Student: The starting design is a 69-residue minibinder: MKKNLTLKEKLEEIAKFILKEVKRFQDNYKDIYGENADFNPEEAAEQIYEDLYGEENYEEFLKIFKKLL

Its target is a 2'-5' RNA ligase family protein from Chryseobacterium: MNHVNHYSIVILPPDEVNEKVDELKRKLFTESGKEYSSRKSIAHITVQEFWATENKLNKIILKLIKVAREQKCFPAEFDKVICSEQTAFFSPNANSKNDLEKFIKRLRSEVKGHITSNAHISIGRKLSPQQIEISRNIFSNETLNFECNRIALRKLNDTIKQFEVVQIFPFLGKELAEKQLTLW

Folding the sequences together gives this model.
Amino acid sequence: MNHVNHYSIVILPPDEVNEKVDELKRKLFTESGKEYSSRKSIAHITVQEFWATENKLNKIILKLIKVAREQKCFPAEFDKVICSEQTAFFSPNANSKNDLEKFIKRLRSEVKGHITSNAHISIGRKLSPQQIEISRNIFSNETLNFECNRIALRKLNDTIKQFEVVQIFPFLGKELAEKQLTLW
Amino acid sequence: MKKNLTLKEKLEEIAKFILKEVKRFQDNYKDIYGENADFNPEEAAEQIYEDLYGEENYEEFLKIFKKLL
């Protein structure tokens, strides 16, 4: 019997971005005095999710290698934090939204999957009303500015109900480099 | 495992197996994203069926699977 697992493909921000988002998560925890479900997750931009056996996963990994190898790094600016009823998240500005959508559509053309939401970087999910009010106050001027330079494959750990990174695929921009090498 | 199962009986066993997996993933999804999370059990079932069995008999499988939901 083939075992089926739950996977996620994400743009994985550089480590310093995760460190900043972790500081914001800790600030919300400290200010509210209350734990919340996403506090310990690594900062990410979800592209899609899928379900697969190991055989299908191996085929998808080959496609991810190709997509990442050919992708040029690109800048992203998240210029505000949006607080909904139960979530707080970074939202991209118009230029970055367009660039993220272009990459996401390219990846989705290679790998079918479940699409959950627009590109964002979560600070908190399933937040209490108190945590939302605190978030509106403490995150009102927060922004992120970084280079998108890698994707990651994540596998859901069924025991702890958290996605764990299992492989990282750096953007190499090989197509552009190959064009430059062939100029005489 | 019965050796003389009809196609319909085999698809019923497959649908029960996939339903169990889909319910597990749906429960995990709600734990991660909340009770109102956008999870489509038929989409998950389609991906699992295609992975394990390909395209053969998918329409008959789906009819059986929908009755079990």
């Amino acid at each position: 019997m083939n075992h089926v697992n739950h996977y996620s493909i994400v743009i994985l921000p550089p480590d310093e971005v995760n460190e900043k988002v972790d500081e914001l998560k800790r600030k919300l925890f400290t200010e509210s005095g209350k734990e919340y479900s996403s506090r310990k997750s690594i900062a990410h931009i979800t592209v899609q999710e899928f379900w697969a056996t190991e055989n299908k996963l191996n085929k998808i990994i080959l496609k991810l290698i190709k997509v990442a190898r050919e992708q040029k790094c690109f800048p992203a600016e998240f210029d505000k934090v949006i607080c909904s009823e139960q979530t707080a998240f970074f939202s991209p500005n118009a230029n970055s939204k367009n660039d993220l959508e272009k990459f996401i559509k390219r990846l989705r053309s290679e790998v079918k999957g479940h699409i959950t939401s627009n590109a964002h970087i979560s600070i908190g999910r399933k937040l209490s009303p108190q945590q939302i009010e605190i978030s509106r106050n403490i995150f009102s001027n927060e922004t992120l500015n970084f280079e998108c330079n890698r994707i990651a494959l994540r596998k859901l750990n069924d025991t702890i109900k958290q996605f764990e990174v299992v492989q990282i695929f750096p953007f190499l921009g090989k197509e552009l480099a190959e064009k430059q090498l062939t100029l005489w | 495992m019965k050796k003389n199962l009809t196609l319909k009986e085999k698809l019923e066993e497959i649908a029960k197996f996939i339903l169990k997996e889909v319910k597990r993933f749906q429960d995990n999804y709600k734990d991660i994203y909340g009770e109102n999370a956008d999870f489509n059990p038929e989409e998950a079932a389609e991906q699992i069926y295609e992975d394990l069995y390909g395209e053969e008999n998918y329409e008959e499988f789906l009819k059986i699977f929908k009755k079990l939901l």

How does the binder sit?

Tutor: Its first helix lays F25 against the target's V4, N5, H6 and W51, while R24 forms a salt bridge with target D158. Binder F39, in a loop, and A44 and Q47, in the second helix, gather around target W51, a strand residue. These structures and all binding changes come from a computed assessment of each variant's interface, not from measurement.

Student: With that as the template, what do the binder mutations R24→H and Q47→R do?

Tutor: They are predicted to weaken binding greatly. R24 paired with target D158 and hydrogen-bonded to the V4 backbone, while Q47 bonded to the backbone of target W51. This candidate has no reliable placement, and either mutation could be responsible.

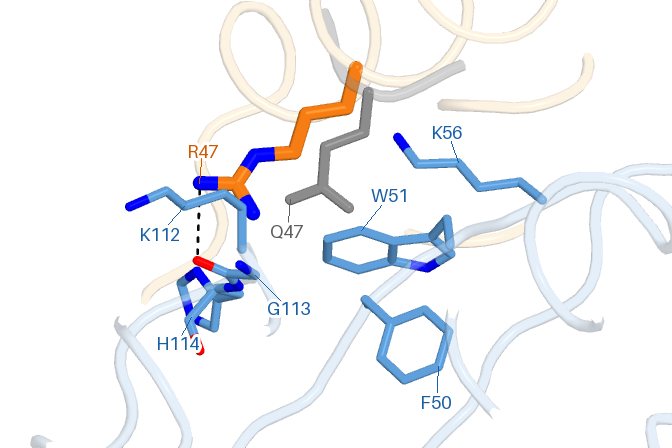
Q47→R near target W51 and K112, with the old side chain gray, the new orange and target residues blue. Dashes in these pictures mark polar contacts in a single prediction; the text follows the consensus of the predictions, so the two can differ.

Student: What about I32→V, Y33→H, N40→D and E43→F?

Tutor: That candidate comes out ahead in the prediction and becomes the template. Where E43 met only target H114, F43 lies against W51, K112, G113 and H114, so an aromatic ring plausibly suits this patch. D40 gains a backbone hydrogen bond to target H114, V32 shifts from target L156 to F163, and H33 keeps the bond to target E49. No single mutation can take the credit.

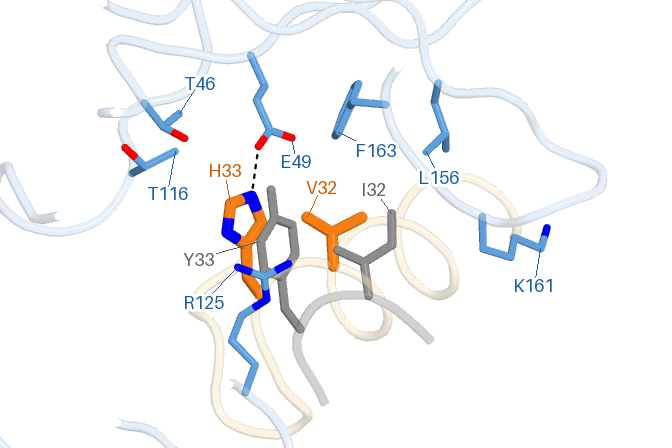
I32→V and Y33→H near target E49, R125, L156 and F163.

Student: And A44→V, in the second helix?

Tutor: It comes out behind in the prediction. Both side chains touch target W51, but binder Y29 loses its packing against target E49 and H114, and binder H33 against E49. The extra bulk may nudge the binder, at a cost that contacts gained elsewhere don't repay.

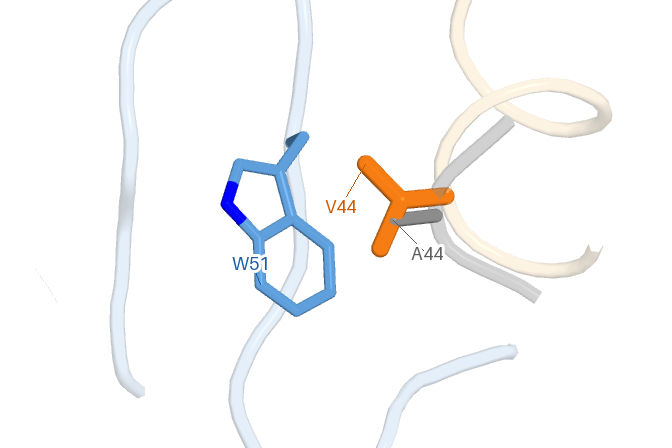
A44→V beside target W51.

Student: How do F25→D, G34→K, D40→E and F43→Y fare?

Tutor: Predicted binding weakens sharply, and the binder sits differently. D25 lands near target E49 and K34 near target R108, both pairings of like charges. Positions 25 and 43 leave target W51, and E40 has no lasting partner. Putting a charge in place of a well-packed ring is one likely problem.

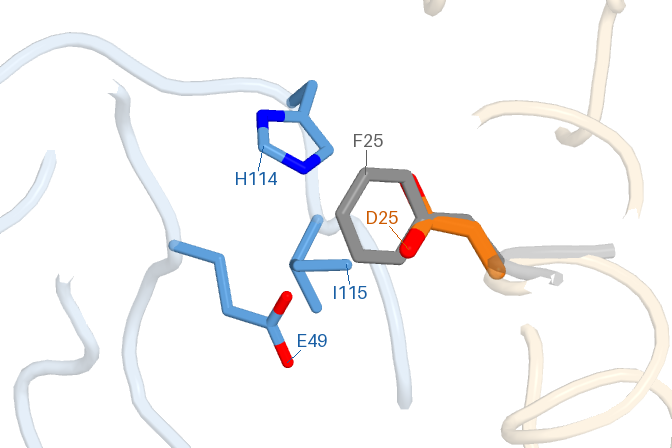
F25→D near target E49, H114 and I115, with the old binder overlaid on the new pose.

Student: What of F17→W, D31→A, N36→D and A44→V?

Tutor: Together they fall behind the template in the prediction. A31 gives up a salt bridge with target K126 and rests against K161. W17 only grazes the target, and D36 makes no stable contact. V44 still meets target W51, and binder Y29 and H33 lose the same packing as with A44→V alone, which suggests that valine contributes.

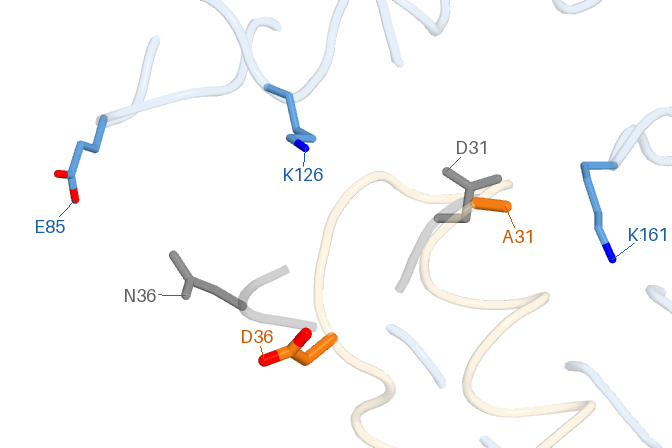
D31→A and N36→D near target E85, K126 and K161.

Student: Suppose the second helix takes F43→R and D51→R?

Tutor: Binding is predicted to weaken greatly, with no convincing pose. F43 lay against target W51 and K112, while binder D51 hydrogen-bonded to target T53 and touched K56. Arginines near those lysines may be repelled.

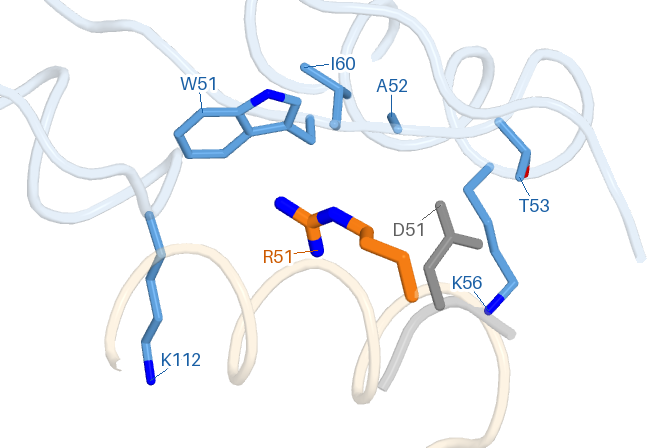
D51→R near target T53 and K56.

Student: And D31→F, F43→Y, Q47→L and L52→A?

Tutor: This candidate comes out far behind in the prediction and cannot be placed reliably. Leucine cannot reproduce Q47's hydrogen bonds to the target backbone at W51 and K112, nor phenylalanine D31's salt bridge. L52 only brushed the target, but the effects can't be separated.

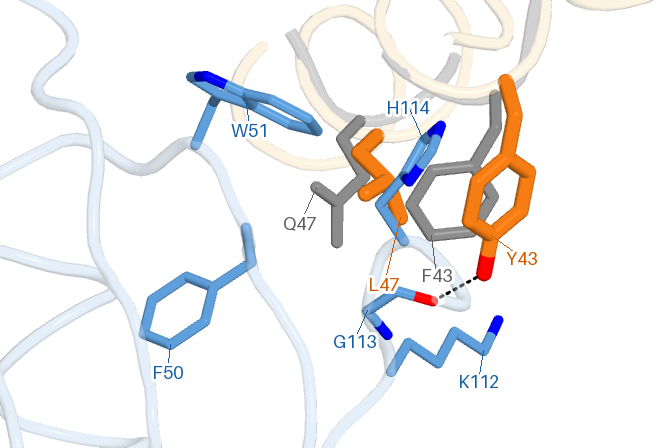
Q47→L and F43→Y near target F50, W51, K112 and H114.

Student: What happens with F25→L, N28→I, Y29→N and D40→F?

Tutor: They are predicted to weaken binding severely, leaving the pose uncertain. N28 hydrogen-bonded to target D158 and K161, which isoleucine's side chain cannot do. The rings of F25, against target W51, and Y29, against target E49 and H114, also go, so polar and packing losses may add up.

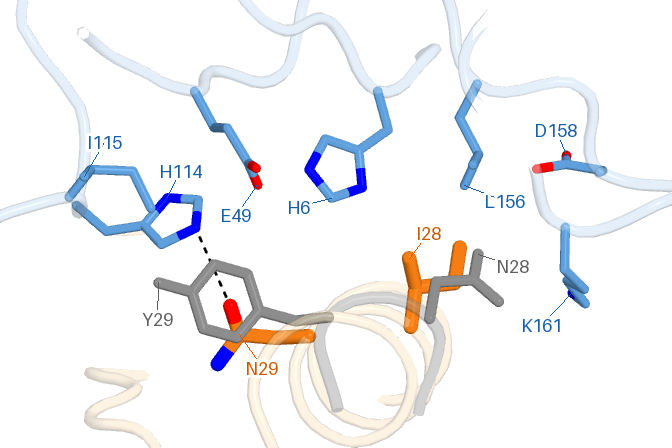
N28→I and Y29→N near target E49, H114, D158 and K161.

Student: What does R24→K do alone?

Tutor: It comes out behind in the prediction. Arginine formed a salt bridge with target D158, whereas lysine finds no consistent partner. Positive charge seems insufficient; arginine's longer reach and broad hydrogen-bonding tip probably matter.

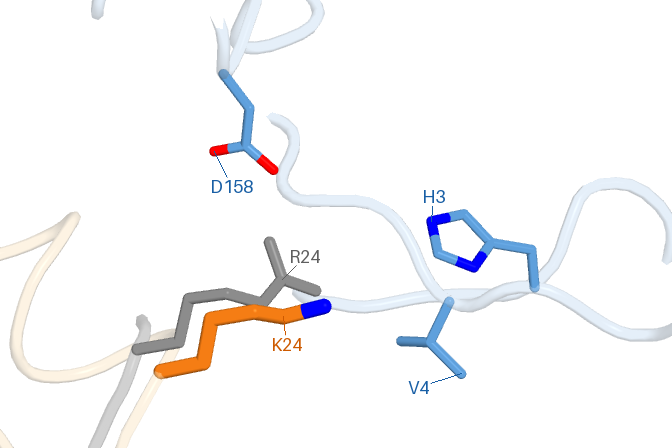
R24→K near target H3, V4 and D158.

Student: How about F17→W, R24→V, F25→I and D51→E?

Tutor: The prediction puts them far behind, without a dependable pose. Valine cannot pair with target D158, isoleucine lacks F25's flat ring, and glutamate may be too long for D51's bonds to target T53. Any of these could contribute.

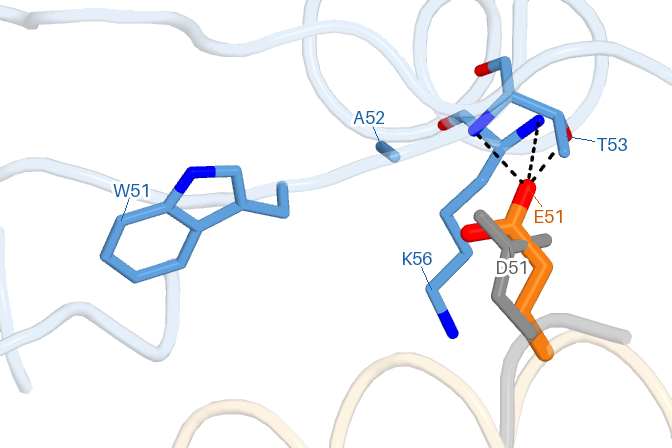
D51→E near target T53 and K56.

Student: And F25→M with L52→M?

Tutor: Predicted binding is much weaker, and no clear placement emerges. F25 nestled against target V4, H6 and W51, while L52 merely skimmed the surface, making position 25 the likelier cause.

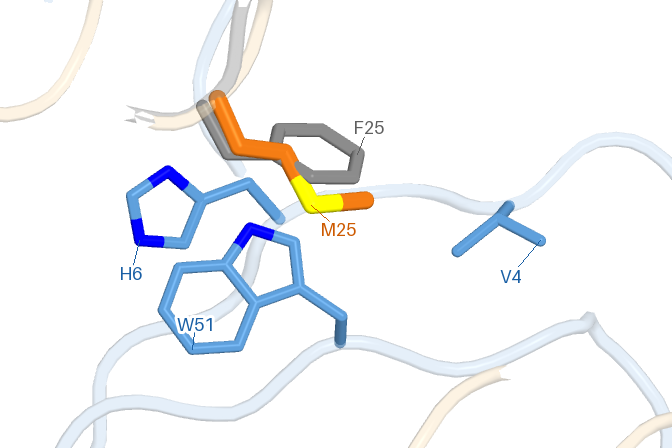
F25→M beside target V4, H6 and W51.

Student: What about F17→L, F25→Y, D40→Y and F43→Y?

Tutor: These come out far behind in the prediction, with the pose unresolved. F25 and F43 both touched target W51, and tyrosine adds a hydroxyl that may not fit there. The loop that bonded to target H114 through D40 changes too, so the cause stays open.

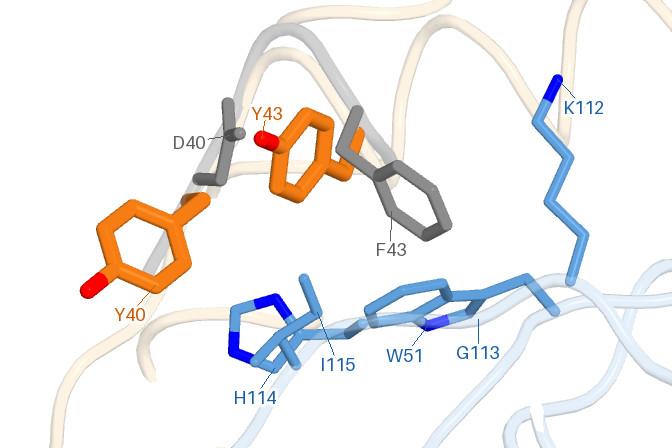
F43→Y and D40→Y near target W51, K112 and H114.

Student: What does F25→M do by itself?

Tutor: It is predicted to weaken binding greatly, and it alone is enough to lose a reliable pose. Methionine is hydrophobic but flexible, so the patch formed by target V4, H6 and W51 appears to need phenylalanine's rigid, flat ring.

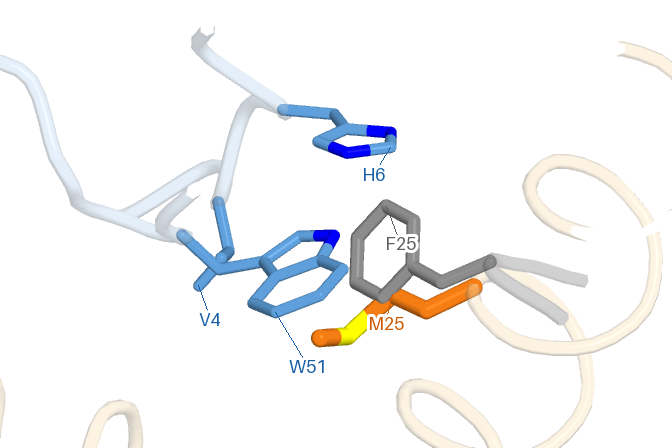
F25→M beside target V4, H6 and W51.

Student: And D31→A with L69→M?

Tutor: The pair is predicted to strengthen binding and is carried into the template. A31 exchanges the salt bridge with target K126 for packing against K161, so that bridge seems dispensable. Position 69 has no stable target contact before or after. That points toward alanine, though neither mutation is isolated, and D31→A also appeared in a candidate that fell behind.

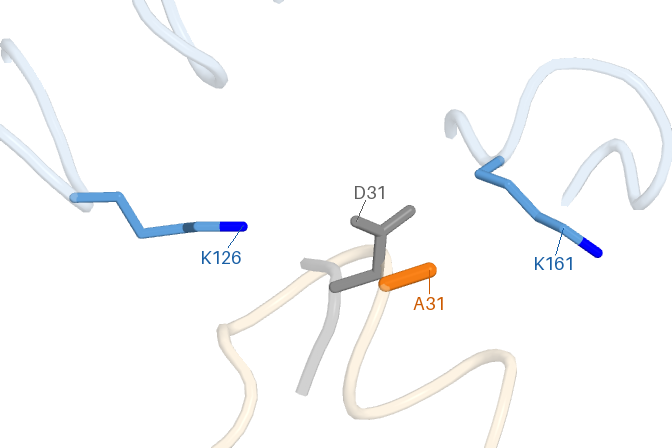
D31→A near target K126 and K161.

Student: What follows from V32→A?

Tutor: It comes out far behind in the prediction. The backbone hydrogen bond to target R125 survives, but the contact with target F163 disappears, and binder A31 loses target K161. Alanine is probably too small to seat this end of the helix.

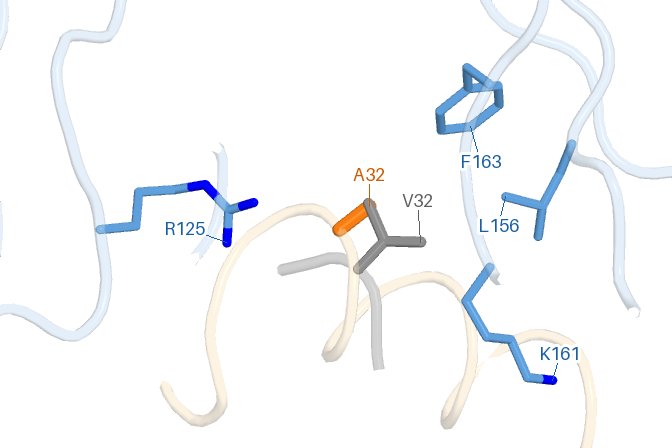
V32→A near target R125, K161 and F163.

Student: And A44→V on the current template?

Tutor: Here it comes out ahead in the prediction and is kept. Both residues touch target W51, and valine may fill the space more fully. Yet it fell behind before the template carried D31→A and L69→M, and its own contacts don't explain the reversal. Its value apparently depends on the rest of the binder.

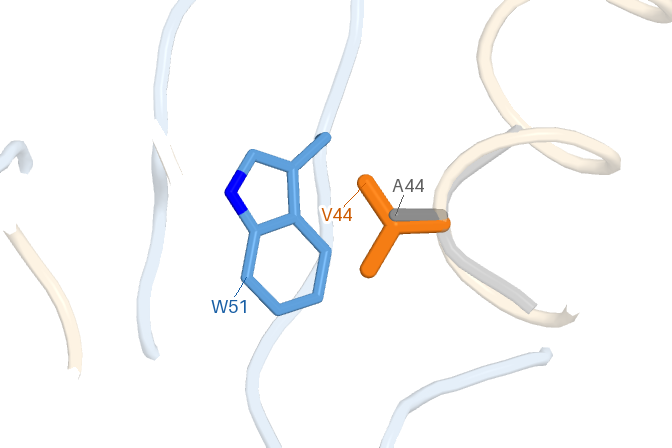
A44→V beside target W51.

Student: Which design is best overall?

Tutor: That candidate, which comes out far ahead of the start in the prediction, with a confidently modelled interface. It carries D31→A, I32→V, Y33→H, N40→D, E43→F, A44→V and L69→M: MKKNLTLKEKLEEIAKFILKEVKRFQDNYKAVHGENADFDPEFVAEQIYEDLYGEENYEEFLKIFKKLM

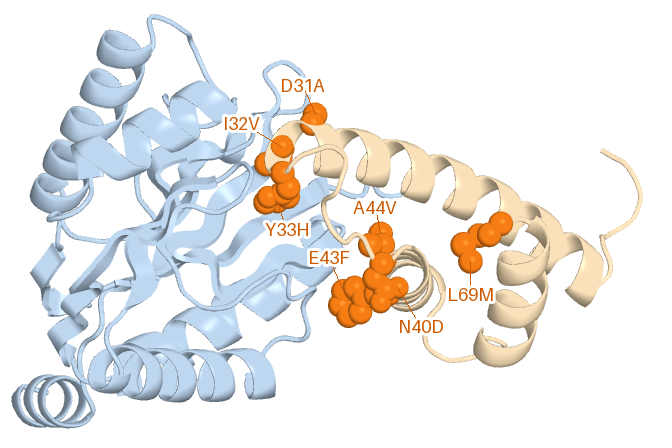
The final complex, with the target pale blue, the binder pale orange and side chains that differ from the start as orange spheres.

Student: So what does this target want from a binder?

Tutor: The predictions favor a hydrophobic cluster around target W51: phenylalanine at binder position 25 above all, joined by F39, F43 and, in a suitable background, V44. They also favor arginine at 24 for target D158, and enough nonpolar bulk at 32 to reach target F163.

With less direct support, they favor polar partners around that cluster: N28 for target D158 and K161, H33 for target E49, Q47 for the target backbone and D51 for target T53. They argue against replacing F25, shrinking V32 or swapping R24 for lysine, and, more tentatively, against adding positive charge near the target's K56 and K112.